Client: A tryptophan sits on a loop beside this mostly helical site. The target is a methyltransferase C-terminal domain-containing protein from Mycobacteriales, possibly just one domain of it.

Target: IAGKPTERVEKVMRLEEAAGLHQVDGYLQLRPRTEAIRQELLRFLLQCRADGKRVVGYGAPGKGNTLLNYCGIRTDLLEYTVDRNPYKHGRFTPGTRIPIYQPERIAIDRPDVVVALPWNLETELTEQLGYIAEWGGQLVFPLPALHTAEIGSVRR

Starting minibinder, 65 residues: HYSEEETRQLVLEFKLIFFVFIQERPDKEVFLRRLREAIFEQYGEDILKRFVRELGEDLEDEANQ

Here is the predicted structure of the unmutated complex.
């Protein structure tokens, strides 16, 4: 046994202190990374709008709503989102007021871009939404850094 | 003492910090505890209480997908 849980916690705290993570300012130094996420996502969405692309979301999880509110993203940048939970259908994301519909709407509307709000589910969503490649749609994940998933290559 | 708008912005920032960095941490409970301590030390109990409540609501929403 390497040591007691308390001793292990103290060791981790000292390492984070050296990196500035324990102090309040140390945690606030993580802010530049969240600001970069906001800047990248807004830059991407503004470019989509300039290009006349239709952009929708997939999912309405709590962390997704946090990201949307932090970025100030509303319907001018994300037309709607979809969610499998029927309780959410016909409702709106809190704060940002983005309408929430059933997932089948994506196949009907054939949007150019789908932004995945439950970004922790990349493998599953890449499989489930691979069909958007049929019309050249992009599946975009905002985290850990903004990127487009490779879809359709396996199905071809 | 913080206005409602300032409080909302601070809490949004701390929640996003949690969601972004929790994936990089080997001990998620330790990270959350230290984040709570930092919020309390810098901003006080009222900001911390709101952060805890809103984070819990967000995590509950994720569990109900």
């Amino acid at each position: 046994i390497a040591g007691k849980p308390t001793e292990r916690v103290e060791k981790v705290m000292r390492l984070e202190e050296a990196a500035g993570l324990h102090q309040v300012d140390g945690y606030l130094q993580l802010r530049p990374r969240t600001e970069a996420i906001r800047q990248e996502l807004l830059r991407f969405l503004l470019q989509c709008r300039a290009d006349g692309k239709r952009v929708v979301g997939y999912g309405a999880p709590g962390k997704g709503n946090t990201l949307l509110n932090y970025c100030g993203i509303r319907t001018d940048l994300l037309e709607y989102t979809v969610d499998r939970n029927p309780y959410k259908h016909g409702r709106f994301t809190p704060g940002t007021r983005i309408p929430i519909y059933q997932p089948e709407r994506i196949a009907i509307d054939r949007p150019d871009v789908v932004v995945a709000l439950p970004w922790n589910l990349e493998t599953e969503l890449t499989e489930q939404l691979g069909y958007i490649a049929e019309w050249g749609g992009q599946l975009v994940f905002p985290l850990p850094a903004l990127h487009t998933a490779e879809i359709g290559s396996v199905r071809r | 003492h913080y206005s409602e708008e300032e409080t909302r912005q601070l809490v949004l920032e701390f929640k996003l910090i949690f969601f972004v960095f929790i994936q990089e941490r080997p001990d998620k409970e330790v990270f959350l505890r230290r984040l709570r301590e930092a919020i309390f030390e810098q901003y006080g109990e009222d900001i911390l209480k709101r952060f805890v409540r809103e984070l819990g609501e967000d995590l509950e929403d994720e569990a109900n997908q």

Consultant: That is target Trp119, which meets the binder's first helix. Every structure and outcome here is a computed prediction, with no assay behind it.

Client: Take the binder variant p.Glu13Asn/p.Lys15Pro/p.Leu35Asn. Glu13 forms a salt bridge with target Arg31 and touches Tyr70, Lys15 meets target Thr66, and Leu35 meets target Tyr27.

Consultant: It is predicted to be severely damaging, and the binder cannot be placed reliably. Proline may disrupt the first helix, though the three effects cannot be separated.

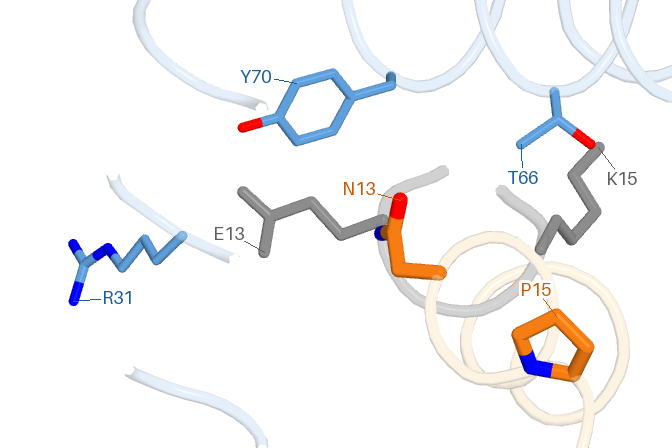
p.Glu13Asn/p.Lys15Pro near target Arg31, Thr66 and Tyr70, with old side chains gray, new ones orange and target residues blue. Here and below, any dashes link polar atoms that lie close in one sampled model; only those that persist from model to model count as bonds in the text.

Client: What about p.Glu13Leu alone, at that same salt bridge?

Consultant: It is predicted to be neutral. Leucine still lies against target Arg31 and Tyr70, so nonpolar contact may compensate for the lost charge.

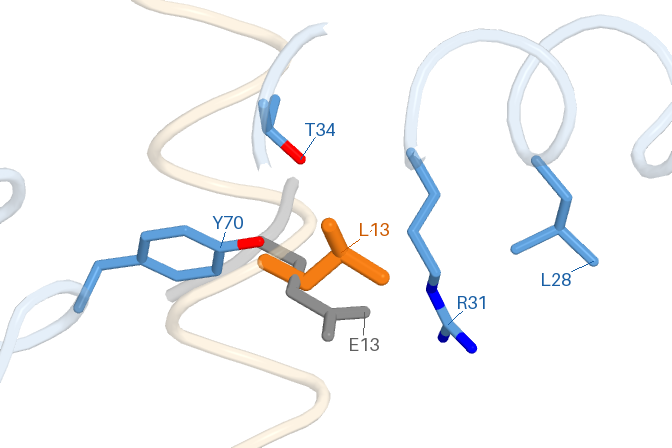
p.Glu13Leu with target Leu28, Arg31, Thr34 and Tyr70.

Client: Loop residue Glu24 pairs with target Arg33. How does p.Glu24Asp fare?

Consultant: It is expected to enhance affinity and becomes the working design. The shorter aspartate has no lasting target contact, but neighboring binder Gln23 gains a hydrogen bond to target Lys63. The benefit may be indirect.

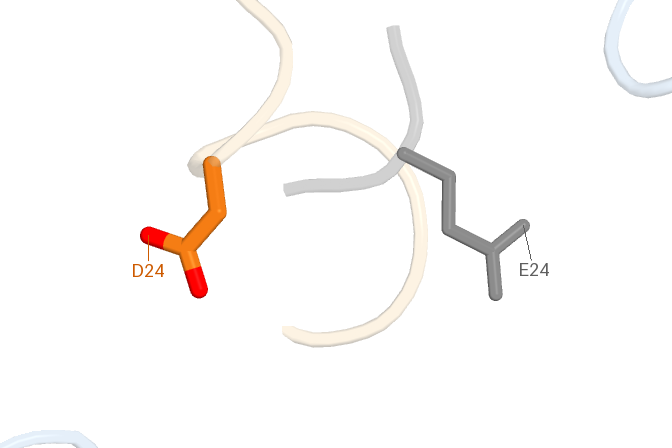
p.Glu24Asp, with the old binder laid onto the new pose and no target residue close enough to draw.

Client: And p.Phe21Tyr/p.Phe31Ile/p.Ala38Pro? Phe21 rests on target Leu30 and Arg33, Phe31 on target Leu21, and Ala38 on target Tyr27.

Consultant: The modelled interface holds level, so nothing carries forward. Tyr21 keeps both partners, Ile31 reaches target Tyr27 and Pro38 meets target Val24. The second helix seems able to trade contacts.

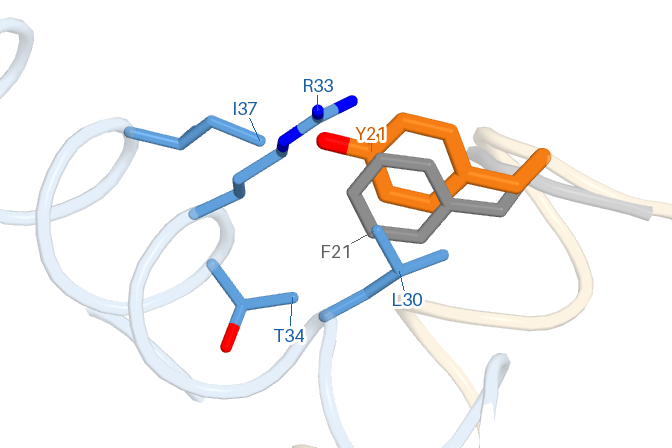
p.Phe21Tyr with target Leu30, Arg33, Thr34 and Ile37.

Client: Binder Arg34 now only brushes target Leu21, His22 and Tyr27. What does p.Arg34Phe do?

Consultant: It is predicted to be tolerated, without gain, and is not kept. The ring finds target Val12 while binder Phe31 loses target Leu21, perhaps an even exchange.

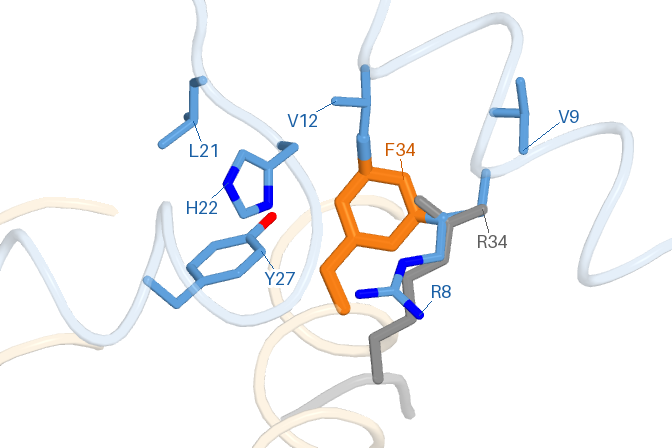
p.Arg34Phe with target Val12, Leu21, His22 and Tyr27.

Client: Consider p.Leu10Met/p.Leu35Gln/p.Glu62Ser. Leu10 grazes target Arg31, Leu35 lies on target Tyr27, and Glu62 hydrogen-bonds to the backbone of target Lys63.

Consultant: The modelled interface deteriorates. Gln35 keeps its partner, but Met10 has none and Ser62 makes only faint contact. Binder Gln23 also loses its hydrogen bond, so a looser hold around target Lys63 may contribute.

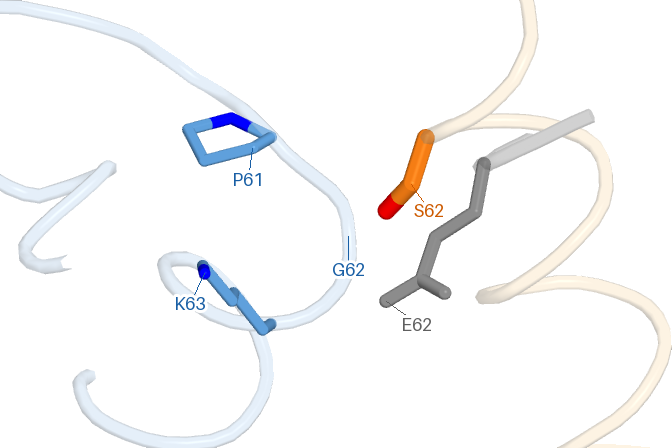
p.Glu62Ser with target Pro61, Gly62 and Lys63.

Client: How about p.Arg8Phe/p.Phe21Ser/p.Leu35Ser? Arg8 hydrogen-bonds to target Asn69, Phe21 covers target Leu30 and Arg33, and Leu35 touches target Tyr27.

Consultant: This is expected to reduce affinity sharply. The binder shifts, Phe8 lacks the hydrogen bond, and Ser21 scarcely reaches target Leu30, although Ser35 keeps its contact. Losing the ring at 21 is one plausible cause.

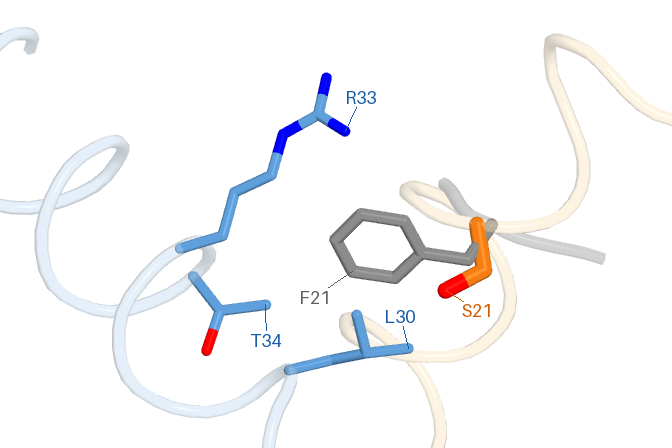
p.Phe21Ser with target Leu30, Arg33 and Thr34.

Client: And p.Leu10Ile/p.Ala38Gly/p.Glu62Tyr? The old residues meet the target at Arg31 (lightly), Tyr27 and Lys63, respectively.

Consultant: That variant is predicted to be strongly deleterious. Ile10 makes no lasting contact, Gly38 skims target Val24, and Tyr62 loses the backbone hydrogen bond. Glycine may also destabilize the second helix.

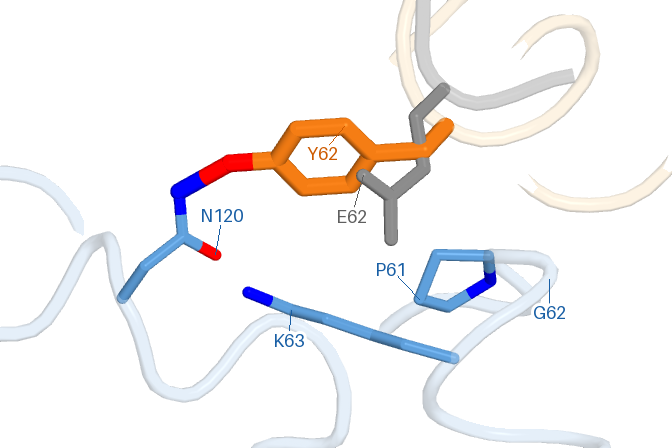
p.Glu62Tyr with target Pro61, Gly62, Lys63 and Asn120.

Client: What of p.Phe21Tyr by itself, where the ring lies on target Leu30 and Arg33?

Consultant: It is predicted to be neutral, leaving the working design unchanged. Both contacts persist, suggesting that the hydroxyl fits but adds little.

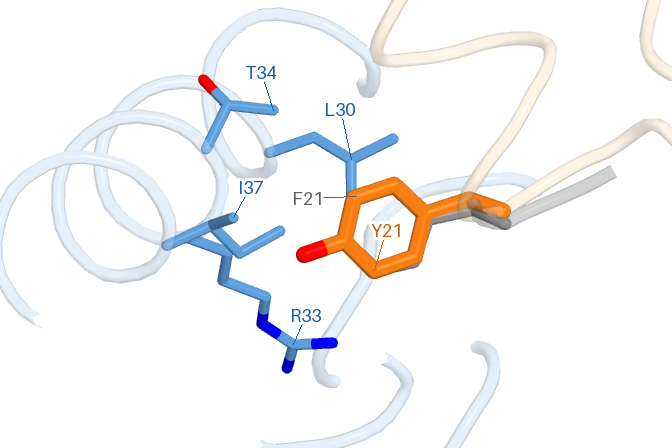
p.Phe21Tyr with target Leu30, Arg33, Thr34 and Ile37.

Client: Take p.Gln9Arg/p.Glu13Tyr/p.Glu62Asp. Gln9 has no stable partner. Glu13 pairs with target Arg31 and touches Tyr70, but sits near the like-charged target Glu35. Glu62 holds the backbone of target Lys63.

Consultant: The modelled interface improves, and all three mutations enter the working design. Tyr13 lies against target Arg31, Thr34 and Tyr70 and hydrogen-bonds to the backbone of Tyr27 and Arg31. Asp62 meets target Pro61 and bonds to the Gly62 backbone, while Arg9 stays free. Tyrosine's broader fit and the removed repulsion may help, but no mutation is isolated.

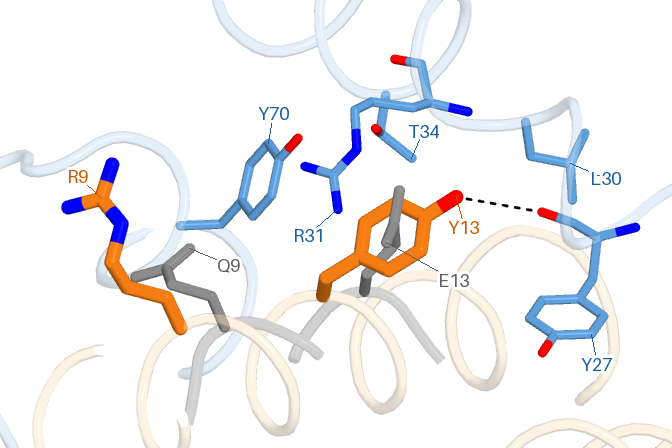
p.Glu13Tyr/p.Gln9Arg with target Tyr27, Leu30, Arg31, Thr34 and Tyr70.

Client: What happens with p.Tyr13Ala/p.Gln42Tyr/p.Asp62Ser? Tyr13 and Asp62 have the contacts you describe, and Gln42 brushes target Leu28.

Consultant: Expected affinity drops steeply. Tyr42 reaches target Val24, but Ala13 and Ser62 retain only glancing contacts. Losing the backbone hydrogen bonds at both positions probably matters.

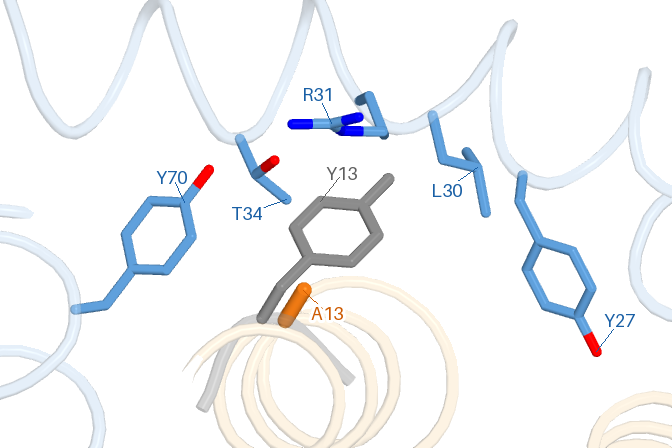
p.Tyr13Ala with target Tyr27, Leu30, Arg31, Thr34 and Tyr70.

Client: And p.Lys15Leu/p.Phe21His/p.Asn64Ser? Lys15 rests on target Thr66, Phe21 on target Leu30 and Arg33, and Asn64 grazes target Asn85.

Consultant: The modelled interface deteriorates greatly, and the binder moves. Leu15 hardly reaches its partner, Ser64 remains marginal, and His21 keeps both contacts. Histidine may be too polar there, but the contacts do not settle the cause.

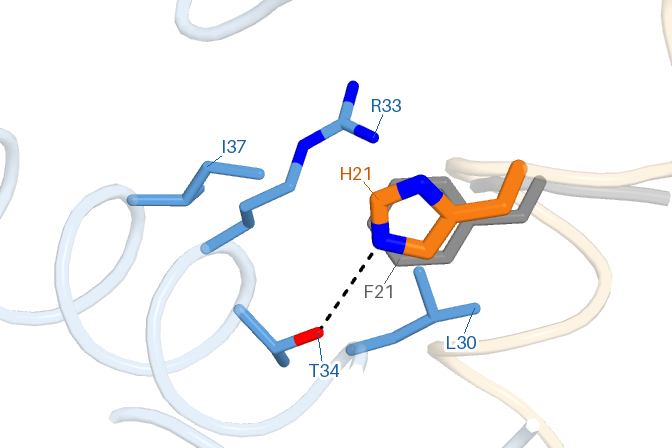
p.Phe21His with target Leu30, Arg33, Thr34 and Ile37.

Client: How does p.Phe21Arg alone fare on that Leu30 and Arg33 patch of the target?

Consultant: It is predicted to be highly damaging. Arginine gives up the ring's packing and brings positive charge near target Arg33. Both probably hurt.

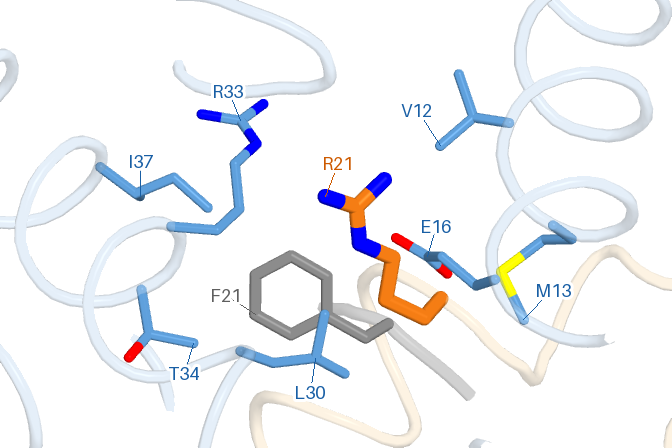
p.Phe21Arg with target Leu30, Arg33, Thr34 and Ile37.

Client: Consider p.Phe19Tyr/p.Phe31His/p.Tyr43Lys. Phe19 touches target Gly62, Lys63, Thr66 and Trp119, while Phe31 and Tyr43 currently have no stable partners.

Consultant: The set is predicted to be advantageous and joins the working design. Tyr19 keeps those contacts, His31 hydrogen-bonds to target Tyr27, and Lys43 brushes target Leu28. Binder Tyr13 and Phe14 also gain contacts with that leucine. A closer fit along this target helix may explain the gain, which belongs to the mutations jointly.

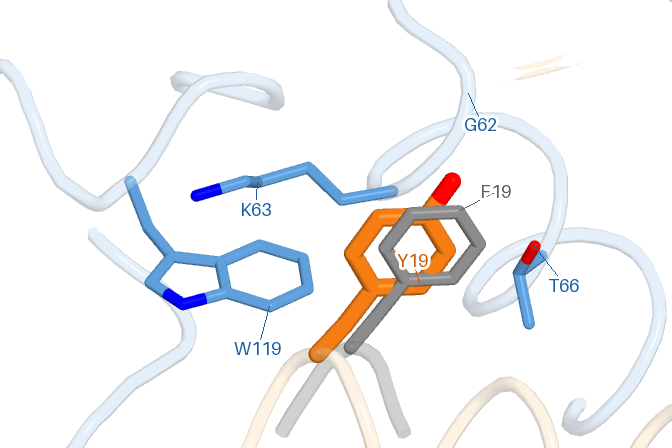
p.Phe19Tyr with target Gly62, Lys63, Thr66 and Trp119.

Client: What about p.Tyr13Ile/p.Arg34His/p.Asp62Trp? Tyr13 bonds to the backbone of target Tyr27, Leu28 and Arg31, Arg34 skims target Val24 and Tyr27, and Asp62 holds target Pro61 and Gly62.

Consultant: It is expected to reduce affinity. Ile13 touches just target Arg31 and Tyr70, His34 meets target Tyr27, and Trp62 turns to target Lys88. Binder Arg9 gains a salt bridge to target Glu35, but that apparently cannot offset the hydrogen bonds lost at 13 and 62.

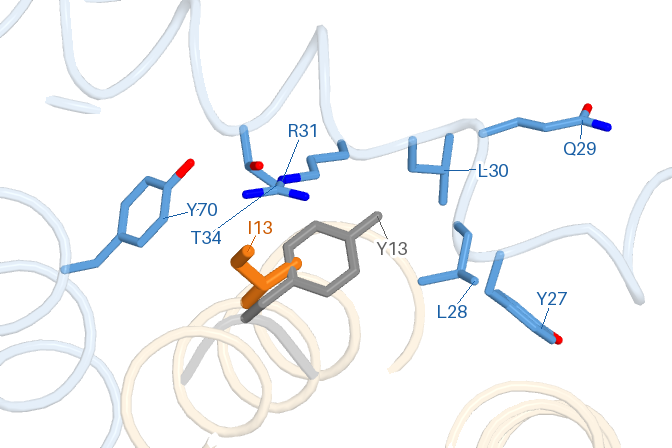
p.Tyr13Ile with target Tyr27, Leu28, Leu30, Arg31, Thr34 and Tyr70.

Client: Binder Leu16 sits among target Thr34, Thr66, Leu67 and Tyr70. What does p.Leu16Tyr do?

Consultant: It is predicted to be deleterious. Tyrosine keeps those partners, but binder Tyr13 loses its hold on target Leu28, Leu30 and Tyr70. The larger ring probably crowds its neighbor.

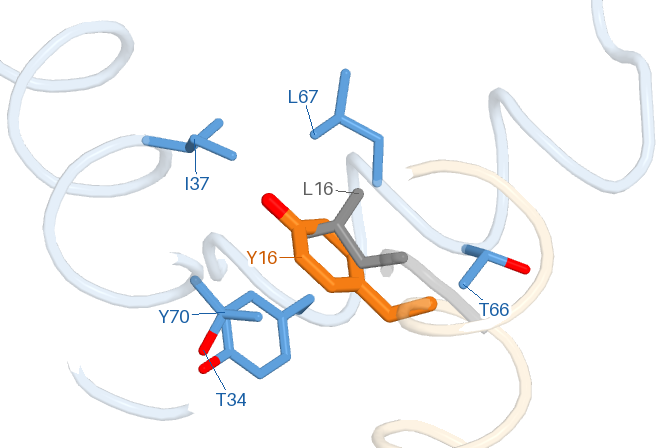
p.Leu16Tyr with target Thr34, Ile37, Thr66, Leu67 and Tyr70.

Client: Which design comes out best?

Consultant: The one carrying p.Gln9Arg/p.Glu13Tyr/p.Phe19Tyr/p.Glu24Asp/p.Phe31His/p.Tyr43Lys/p.Glu62Asp. Its predicted affinity is far above the start, and its interface is modelled with confidence.

Final sequence: HYSEEETRRLVLYFKLIFYVFIQDRPDKEVHLRRLREAIFEQKGEDILKRFVRELGEDLEDDANQ

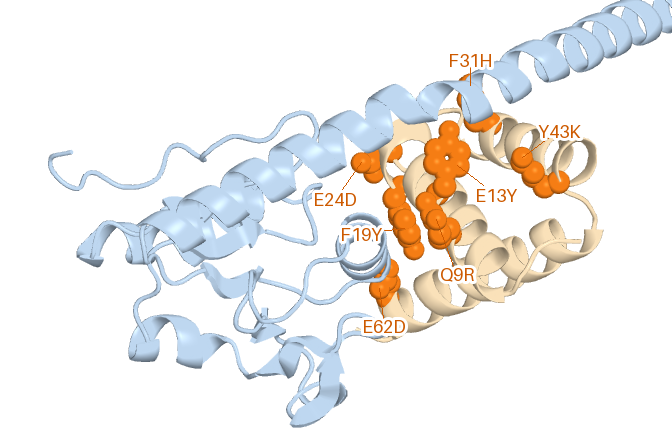
The final complex, with the target pale blue, the binder pale orange and side chains that differ from the start as orange spheres.

Client: So what does this target want from a binder?

Consultant: The predictions favor a largely nonpolar and aromatic face on the binder's first helix. That means tyrosine at 13 to reach the target backbone, leucine at 16, a ring at 19 beside target Trp119, and phenylalanine or tyrosine at 21 over target Leu30 and Arg33. Binder Leu12, Ile17 and Val20 complete the face, though they are never varied.

Around it, they favor aspartate at binder position 24, with Gln23 bonding to target Lys63. Two further preferences rest only on combined mutations: histidine at 31 against target Tyr27, and an acidic residue at 62 bonding to the backbone of target Gly62 or Lys63.

They disfavor positive charge at binder position 21 and tyrosine's bulk at 16. Less certainly, they argue against proline within the first helix, very small side chains at 13 or 21, and serine or large rings at 62.